# Changes to an antibody Fv against FlhD

The binder covers a largely helical surface of FlhD, a flagellar transcriptional regulator from Paraburkholderia. One helix presents aspartates, then a run of arginines beside exposed leucines. A neighboring patch at the start of another helix offers threonine, proline, serine and aspartate.

Target sequence: MSNDEDLLDEISDWNRTYLRLAQRLILEDRRNGTSIFGFSDEMTTLIGELTPSQIDALATSVELVCQLHTGPASIFASILH

Starting design: VH: QVQLQESGAEVMKPGASVKISCKATGYTFTRYFMEWVKQRPGHGLEWIGEIFPLLSLTYYNEKFKGKATFTADTSSNTAYMQLSSLTSEDSAVYYCARMPPRNDYWGQGTTLTVSS VL: DIELTQSPATLSVTPGDSVSLSCRASQSILDELHWYQQKSHESPRLLIKYTNQLQSGIPSRFSGSGSGTDFTLSINSVETEDFGMYFCQQDLTMPYTFGGGTKLEIK

Predicted starting complex, target first:
């Protein structure tokens, strides 16, 4: 349906922004992979090495590629209280 | 519909500064990188750099460091590019854009003329 | 910086002709090459992304090919609305760079 296609386009745009932002911040300072995104060291390296076409291919999957970063519990605790 | 509306043409003297605006509508301004591009006859298109408005993260082509400064106002969904210490080499059309990979959107261009 | 060299600088054709525009990179850019059209007094418009992926709404007479350093934009049976400037652009490595352009004009 057209609403389902719009949703998939929104997911793709979200995935693309997430991956591009992550890559930009990781290339500035590798520690951002862990501190901002919660990535393992291996994932941080992989994201930093993606080409634009690889980012686009990952972004056009039918799933969200981002995950909530549940780092210091205080972030979620302060929101929920 | 996505639309990028740039500020109007400018005529400036050498040594001055100018601020070009790019107002975004039809999408969530803070969720996308915005690019700035310079176009001069005979020099083609040059990427100036980009900004991610939510975090005010900026990335500049080294050629334009010290010349261009990007800012964004998330309350008005407007990006800005300031050009400093203008010379005749800065006379060009300047575009803001959301560039590929899925869809591109471009402002209409801002013509800057720097004349002595 | 990655230099993109477009040739020819000008291409004069009659509507109905088929043409090819060249873009050569100073080093490999894999498939990270995009083609834009710019008509007189208009902003650029994306035609083809990643060498050969035609954008939605762009006529099928446009196609792209190549890899590495040598890329081609092909227009099969040029129509009158196709005259204008064509630019290639790479985004593999910052700074992003454009070719100098090819002007497609009526003979």
């Amino acid at each position: 349906m057209s609403n389902d296609e719009d949703l998939l386009d929104e997911i793709s745009d979200w995935n693309r922004t997430y991956l591009r932002l992550a890559q930009r911040l990781i290339l500035e300072d590798r520690r951002n992979g862990t501190s901002i995104f919660g990535f393992s060291d291996e994932m941080t390296t992989l994201i930093g090495e993606l080409t634009p076409s690889q980012i686009d291919a990952l972004a056009t999957s039918v799933e969200l590629v981002c995950q909530l970063h549940t780092g210091p519990a205080s972030i979620f605790a302060s929101i929920l209280h | 519909q996505v639309q990028l509306q740039e500020s109007g043409a400018e005529v400036m003297k050498p040594g001055a500064s100018v601020k070009i605006s790019c107002k975004a509508t039809g999408y969530t301004f803070t969720r996308y990188f915005m690019e700035w591009v310079k176009q001069r006859p005979g020099h083609g298109l040059e990427w100036i750099g980009e900004i991610f408005p939510l975090l005010s993260l900026t990335y500049y082509n080294e050629k334009f460091k010290g010349k261009a400064t990007f800012t964004a106002d998330t309350s008005s969904n407007t990006a800005y590019m300031q050009l400093s210490s203008l010379t005749s080499e800065d006379s060009a059309v300047y575009y803001c854009a959301r560039m590929p990979p899925r869809n591109d959107y471009w402002g209409q261009g801002t013509t800057l003329t720097v004349s002595s | 910086d990655i230099e993109l060299t477009q040739s020819p600088a000008t291409l004069s054709v009659t509507p109905g002709d088929s043409v090819s525009l060249s873009c050569r990179a100073s080093q490999s850019i894999l498939d990270e090459l995009h083609w834009y059209q710019q008509k007189s007094h208009e902003s650029p418009r994306l035609l083809i992304k990643y060498t050969n992926q035609l954008q939605s709404g762009i006529p099928s007479r446009f196609s792209g090919s190549g890899s590495g350093t040598d890329f081609t934009l092909s227009i099969n049976s040029v129509e009158t609305e196709d005259f204008g400037m064509y630019f290639c652009q790479q985004d593999l490595t910052m700074p992003y760079t454009f070719g100098g352009g090819t002007k497609l004009e009526i003979k």

Binder residues are marked VH or VL and numbered sequentially along each chain. All structures and outcomes come from a model's prediction and assessment of the interface, and none has been confirmed by experiment.

## Trial 1: aspartate in place of VH Phe52, arginine in place of VH Tyr59

In CDR-H2, VH Phe52 rests against target Thr17 and Leu21, while VH Tyr59 lies along target Arg24 and hydrogen-bonds to target Glu28. Changing both brings a large predicted loss. The variant cannot be placed reliably, so its contacts are unknown. Putting a charge beside a leucine may be costly, but the two changes cannot be judged separately.

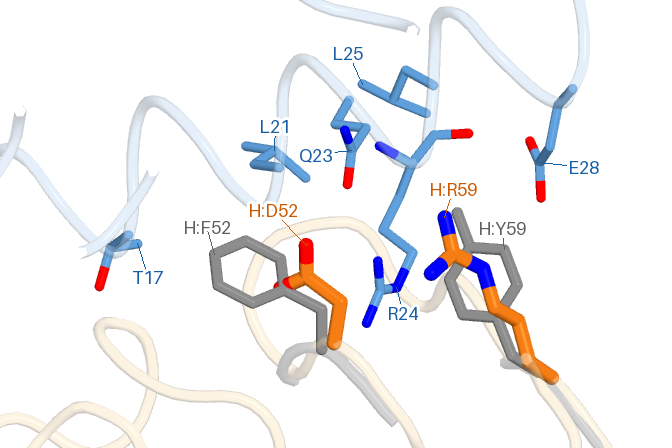
Aspartate in place of VH Phe52 and arginine in place of VH Tyr59 are overlaid on the earlier pose, with old side chains gray, new ones orange, and target residues including Thr17, Leu21, Arg24 and Glu28 blue. Dashes in these pictures mark polar contacts in a single prediction; the text goes by what most predictions agree on, which may be fewer bonds.

## Trial 2: threonine in place of VL Glu32

VL Glu32, in CDR-L1, hydrogen-bonds to target Thr51 and Ser53 and sits against target Pro52. With threonine, predicted affinity decreases. No dependable pose emerges, though the shorter side chain plausibly falls short of these partners.

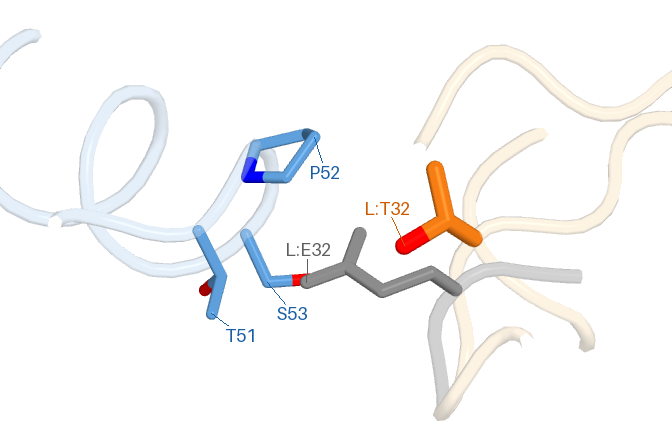
Threonine in place of VL Glu32 is shown with target Thr51, Pro52 and Ser53.

## Trial 3: histidine in place of VH Phe33

The ring of VH Phe33, in CDR-H1, nestles against target Arg20, Leu21 and Arg24. Histidine is strongly disfavored by the calculation. Its position is uncertain, but a polar ring may be a poor match for the leucine and the arginines' hydrocarbon stems.

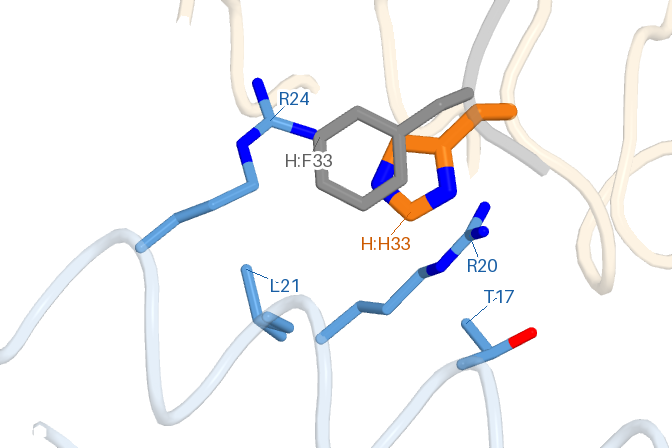
Histidine in place of VH Phe33 appears with target Thr17, Arg20, Leu21 and Arg24.

## Trial 4: isoleucine in place of VL Leu92

VL Leu92, in CDR-L3, leans on target Thr51. Isoleucine is predicted to be tolerated, with essentially no difference, and is not kept. It only grazes target Thr51 and Pro52, suggesting that close packing here matters little.

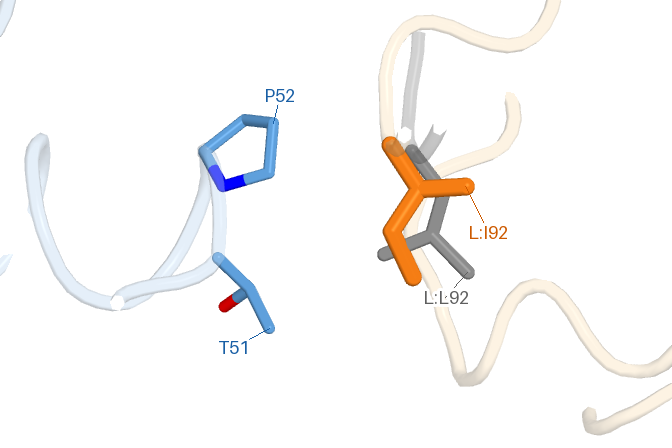
Isoleucine in place of VL Leu92 is drawn with target Thr51 and Pro52.

## Trial 5: leucine in place of VL Tyr50

VL Tyr50, in CDR-L2, covers target Pro52, Ser53 and Asp56 and hydrogen-bonds to the proline's backbone. Leucine is predicted to be very damaging. The complex is too uncertain to read, but losing both the flat ring and its hydroxyl probably spoils the fit to this partly polar patch.

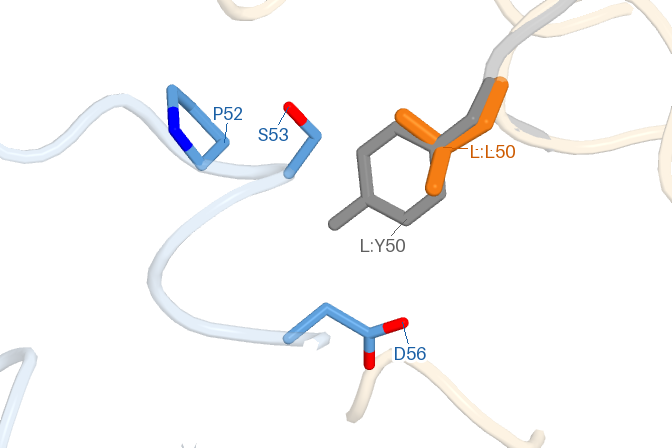
Leucine in place of VL Tyr50 is shown with target Pro52, Ser53 and Asp56.

## Trial 6: arginine in place of VL Glu32

This change reverses the charge of the side chain that accepts hydrogen bonds from target Thr51 and Ser53. Predicted affinity decreases sharply, and the binding geometry is unresolved. Together with the threonine result, this suggests a need for a hydrogen-bond acceptor with sufficient reach.

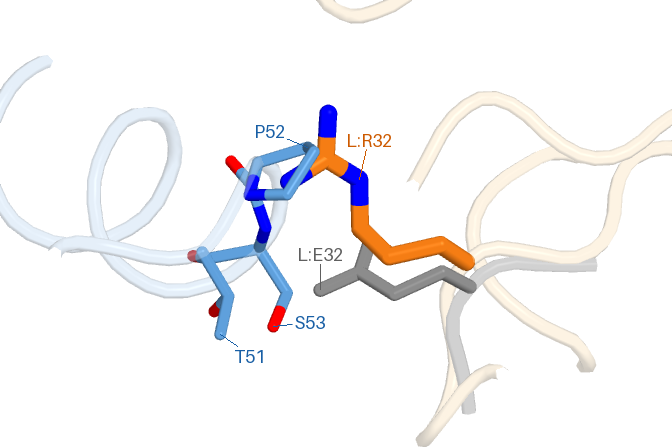
Arginine in place of VL Glu32 is overlaid on the earlier pose with target Thr51, Pro52 and Ser53.

## Trial 7: tyrosine in place of VL Met94

VL Met94, in CDR-L3, only brushes target Arg24. Tyrosine gives a large predicted loss, with no trustworthy pose. The faint original contact does not explain this, although a rigid ring might crowd nearby loops.

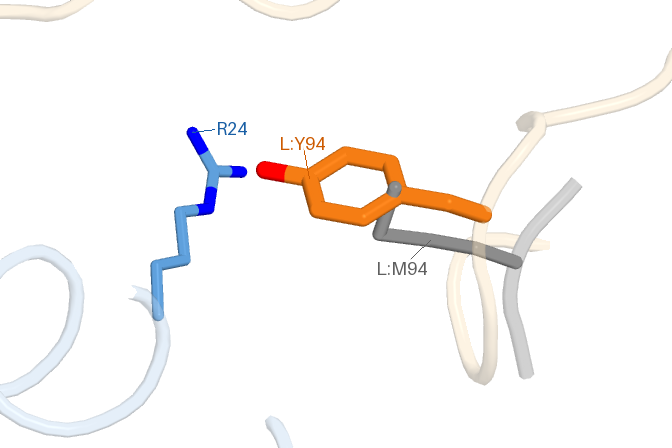
Tyrosine in place of VL Met94 appears with target Arg24.

## Trial 8: leucine in place of VH Phe33

Leucine puts a branched hydrocarbon where the ring meets target Arg20, Leu21 and Arg24. The calculation strongly disfavors it, so the starting design remains the best design so far. The new contacts cannot be assigned. Since histidine also fares badly, the site seems to need size, flatness and hydrophobicity together.

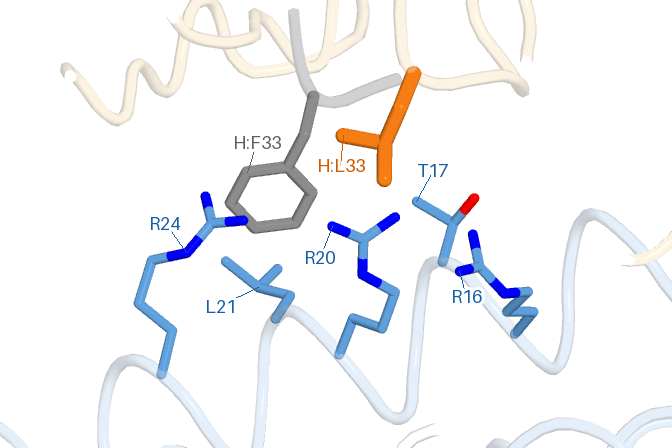
Leucine in place of VH Phe33 is drawn with target residues including Arg20, Leu21 and Arg24.

## Trial 9: alanine in place of VH Arg31, leucine in place of VH Pro100

VH Arg31, in CDR-H1, lies against target Trp14 and makes a backbone hydrogen bond to target Thr17. VH Pro100, in CDR-H3, scarcely reaches target Arg20. The pair yields a predicted gain, and both changes are carried forward. VH Ala31 keeps the backbone bond without the tryptophan contact, while VH Leu100 meets target Arg16. Added packing or less positive charge near an arginine-rich helix could help, but neither change is tested alone.

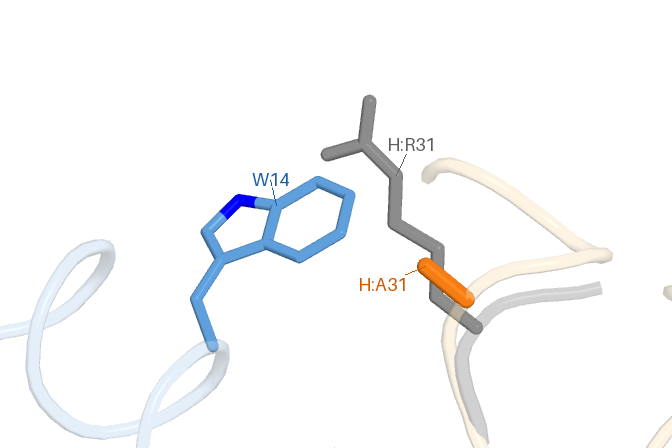
Alanine in place of VH Arg31 is shown with target Trp14.

## Trial 10: tyrosine in place of VH Pro101

VH Pro101, in CDR-H3, touches target Arg16 and Asp56. Predicted affinity increases greatly with tyrosine, which joins the best design so far. It lies along target Asp13, Arg16 and Thr17 and hydrogen-bonds to the threonine.

Nearby, VH Arg102 trades its salt bridge with target Asp13 for a backbone hydrogen bond and no longer sits close to the like charge of target Arg16. VL Asp31 gains a hydrogen bond to target Ser53, although VL Lys49 now brings its positive charge near target Arg16. Broader coverage of the helix and a resettled loop probably both contribute.

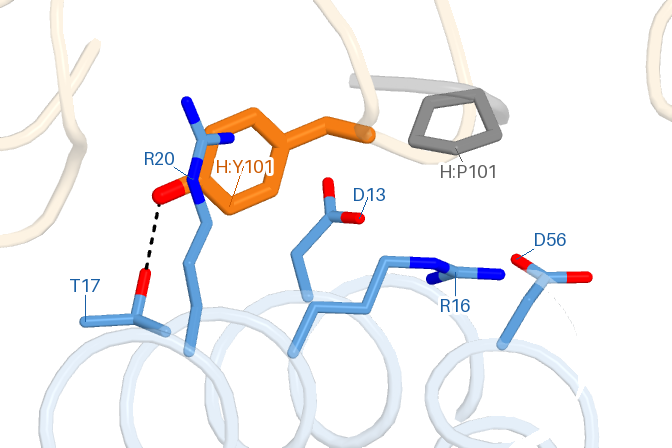
Tyrosine in place of VH Pro101 appears with target Asp13, Arg16, Thr17, Arg20 and Asp56.

## Trial 11: arginine in place of VL Tyr50

VL Tyr50 still spans target Pro52, Ser53 and Asp56, bonding to the proline's backbone. Arginine is predicted to be damaging and is set aside. It forms a salt bridge with target Asp56 and a hydrogen bond to target Ser53, but leaves the proline. Hydrogen bonds from VL Glu32 to target Thr51 and from VH Arg102 to target Asp13 also disappear. These losses apparently outweigh the new charge pair.

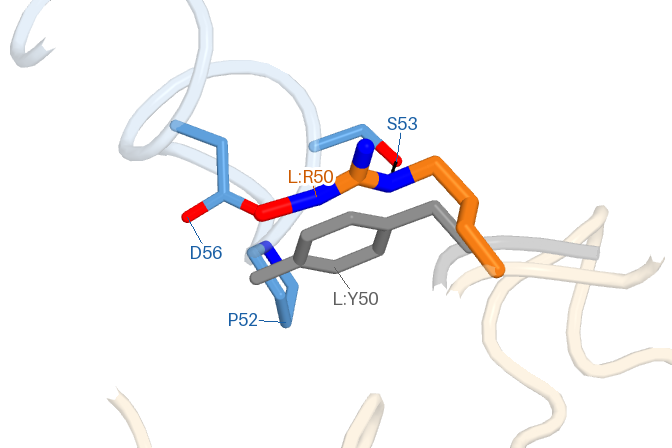
Arginine in place of VL Tyr50 is drawn with target Pro52, Ser53 and Asp56.

## Trial 12: aspartate in place of VH Arg98

VH Arg98, at the base of CDR-H3, makes only glancing contact with target Asp13. Reversing its charge causes a large predicted loss. The aspartate finds no lasting target partner, VH Glu35 and VH Glu50 lose their salt bridges to target Arg20, and VH Arg102 stops packing against target Asp9. VH Arg98 may therefore help organize the surrounding charged residues.

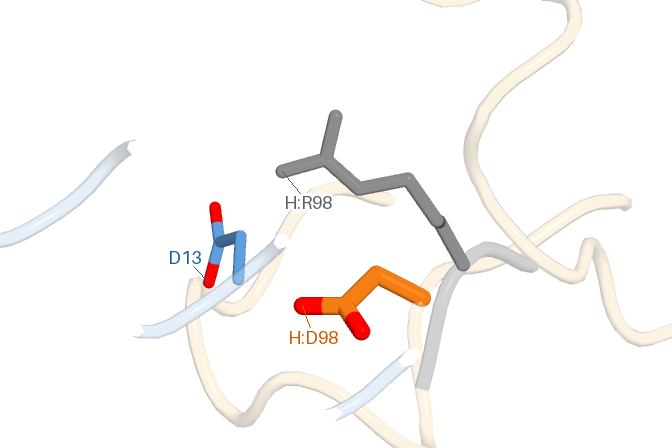
Aspartate in place of VH Arg98 is shown with target Asp13.

## Trial 13: histidine in place of VH Arg102

VH Arg102, in CDR-H3, now forms a salt bridge with target Asp9 and a backbone hydrogen bond to target Asp13. Histidine is predicted to be advantageous and is kept. It gives up the salt bridge but fits against both aspartates, retains the backbone bond and adds a hydrogen bond to target Asp13. A compact polar ring may suit this acidic spot better than a long, flexible cation.

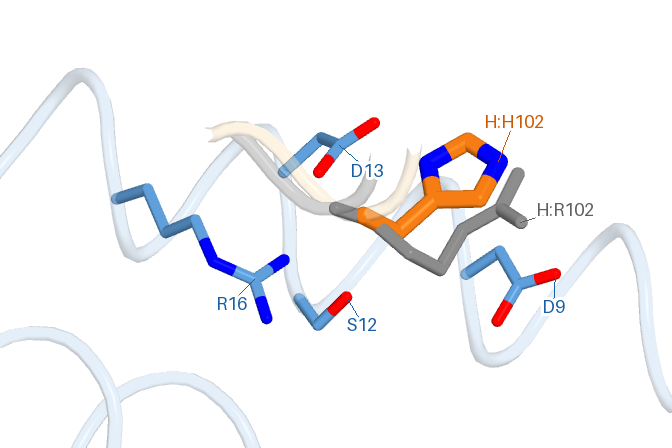
Histidine in place of VH Arg102 appears with target Asp9, Ser12, Asp13 and Arg16.

## Trial 14: tyrosine in place of VH Ala31, valine in place of VL Leu92

In the best design so far, VH Ala31 touches target Trp14 and keeps its backbone bond to target Thr17, while VL Leu92 meets target Thr51. The pair is disfavored by the calculation, and neither change is kept. VH Tyr31 gains no new partner, VL Val92 only skims target Pro52, and VL Asp31 loses its bond to target Ser53. A looser VL contact may be responsible, though the tyrosine cannot be ruled out.

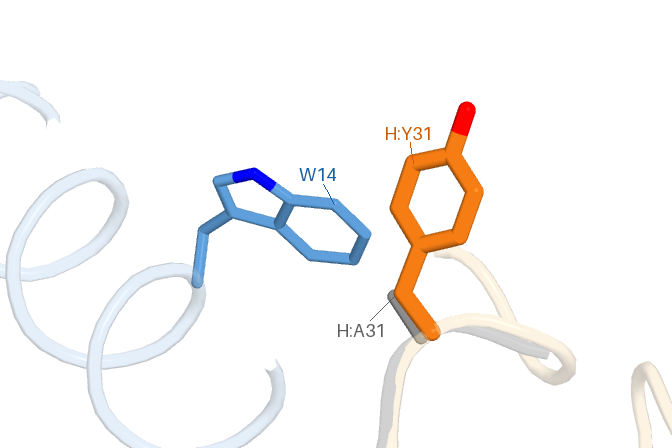
Tyrosine in place of VH Ala31 is drawn with target Trp14.

## Trial 15: arginine in place of both VL Tyr50 and VL Thr93

VL Tyr50 rests on target Pro52, Ser53 and Asp56, whereas VL Thr93, in CDR-L3, has no consistent target contact. Predicted affinity is essentially unchanged, and the pair is not adopted. VL Arg50 covers target Pro52 and Ser53 and pairs with target Asp56, but approaches the like charge of target Arg20. VL Arg93 stays unengaged, and VH Ala31 loses contact with target Trp14. These effects may cancel, but the difference from trial 11 cannot be credited to VL Arg93, because VH position 102 also differs.

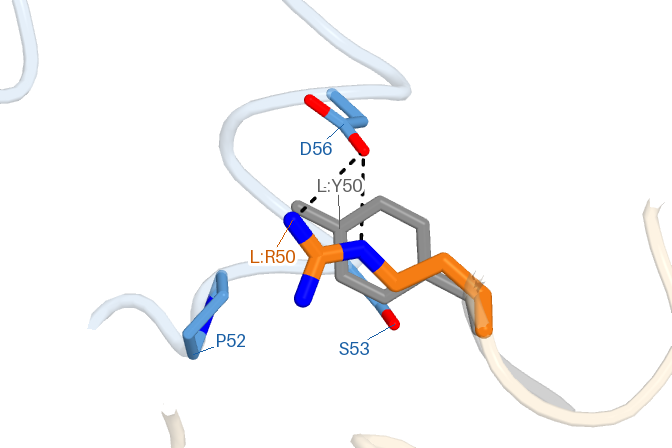
Arginine in place of VL Tyr50 is shown with target Pro52, Ser53 and Asp56.

## The resulting design

The overall best comes from trial 13 and represents a large predicted gain over the start. It carries alanine in place of VH Arg31, leucine in place of VH Pro100, tyrosine in place of VH Pro101 and histidine in place of VH Arg102.

Final design: VH: QVQLQESGAEVMKPGASVKISCKATGYTFTAYFMEWVKQRPGHGLEWIGEIFPLLSLTYYNEKFKGKATFTADTSSNTAYMQLSSLTSEDSAVYYCARMLYHNDYWGQGTTLTVSS VL: DIELTQSPATLSVTPGDSVSLSCRASQSILDELHWYQQKSHESPRLLIKYTNQLQSGIPSRFSGSGSGTDFTLSINSVETEDFGMYFCQQDLTMPYTFGGGTKLEIK

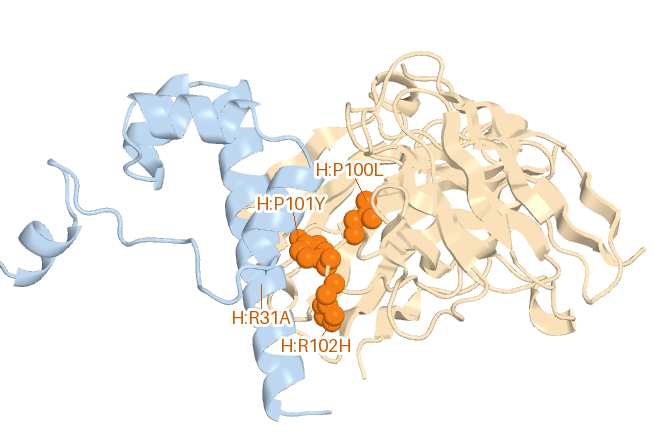
The whole final complex shows the target in pale blue, the binder in pale orange, and side chains that differ from the start as orange spheres.

## What this target wants from a binder

The predictions favor rings that can hydrogen-bond along the target helix from Asp9 to Thr17, above all VH Tyr101 and also VH His102. Around target Leu21 and Arg24 they favor aromatic packing, most clearly from VH Phe33, supported by the pair VH Phe52 and VH Tyr59. The acidic VH Glu35 and VH Glu50 complement target Arg20, while VH Arg98 pairs with target Asp13 in the final model. On the patch from target Thr51 to Asp56, the preference is for a long acceptor, VL Glu32, and a broad ring, VL Tyr50.

The calculations argue against histidine or leucine at VH position 33, threonine or arginine at VL position 32, and leucine at VL position 50, where arginine variants at best break even despite a new salt bridge. Light contact is no guarantee of freedom: VL position 92 tolerates isoleucine, but aspartate at VH position 98 and tyrosine at VL position 94 each bring a large predicted loss.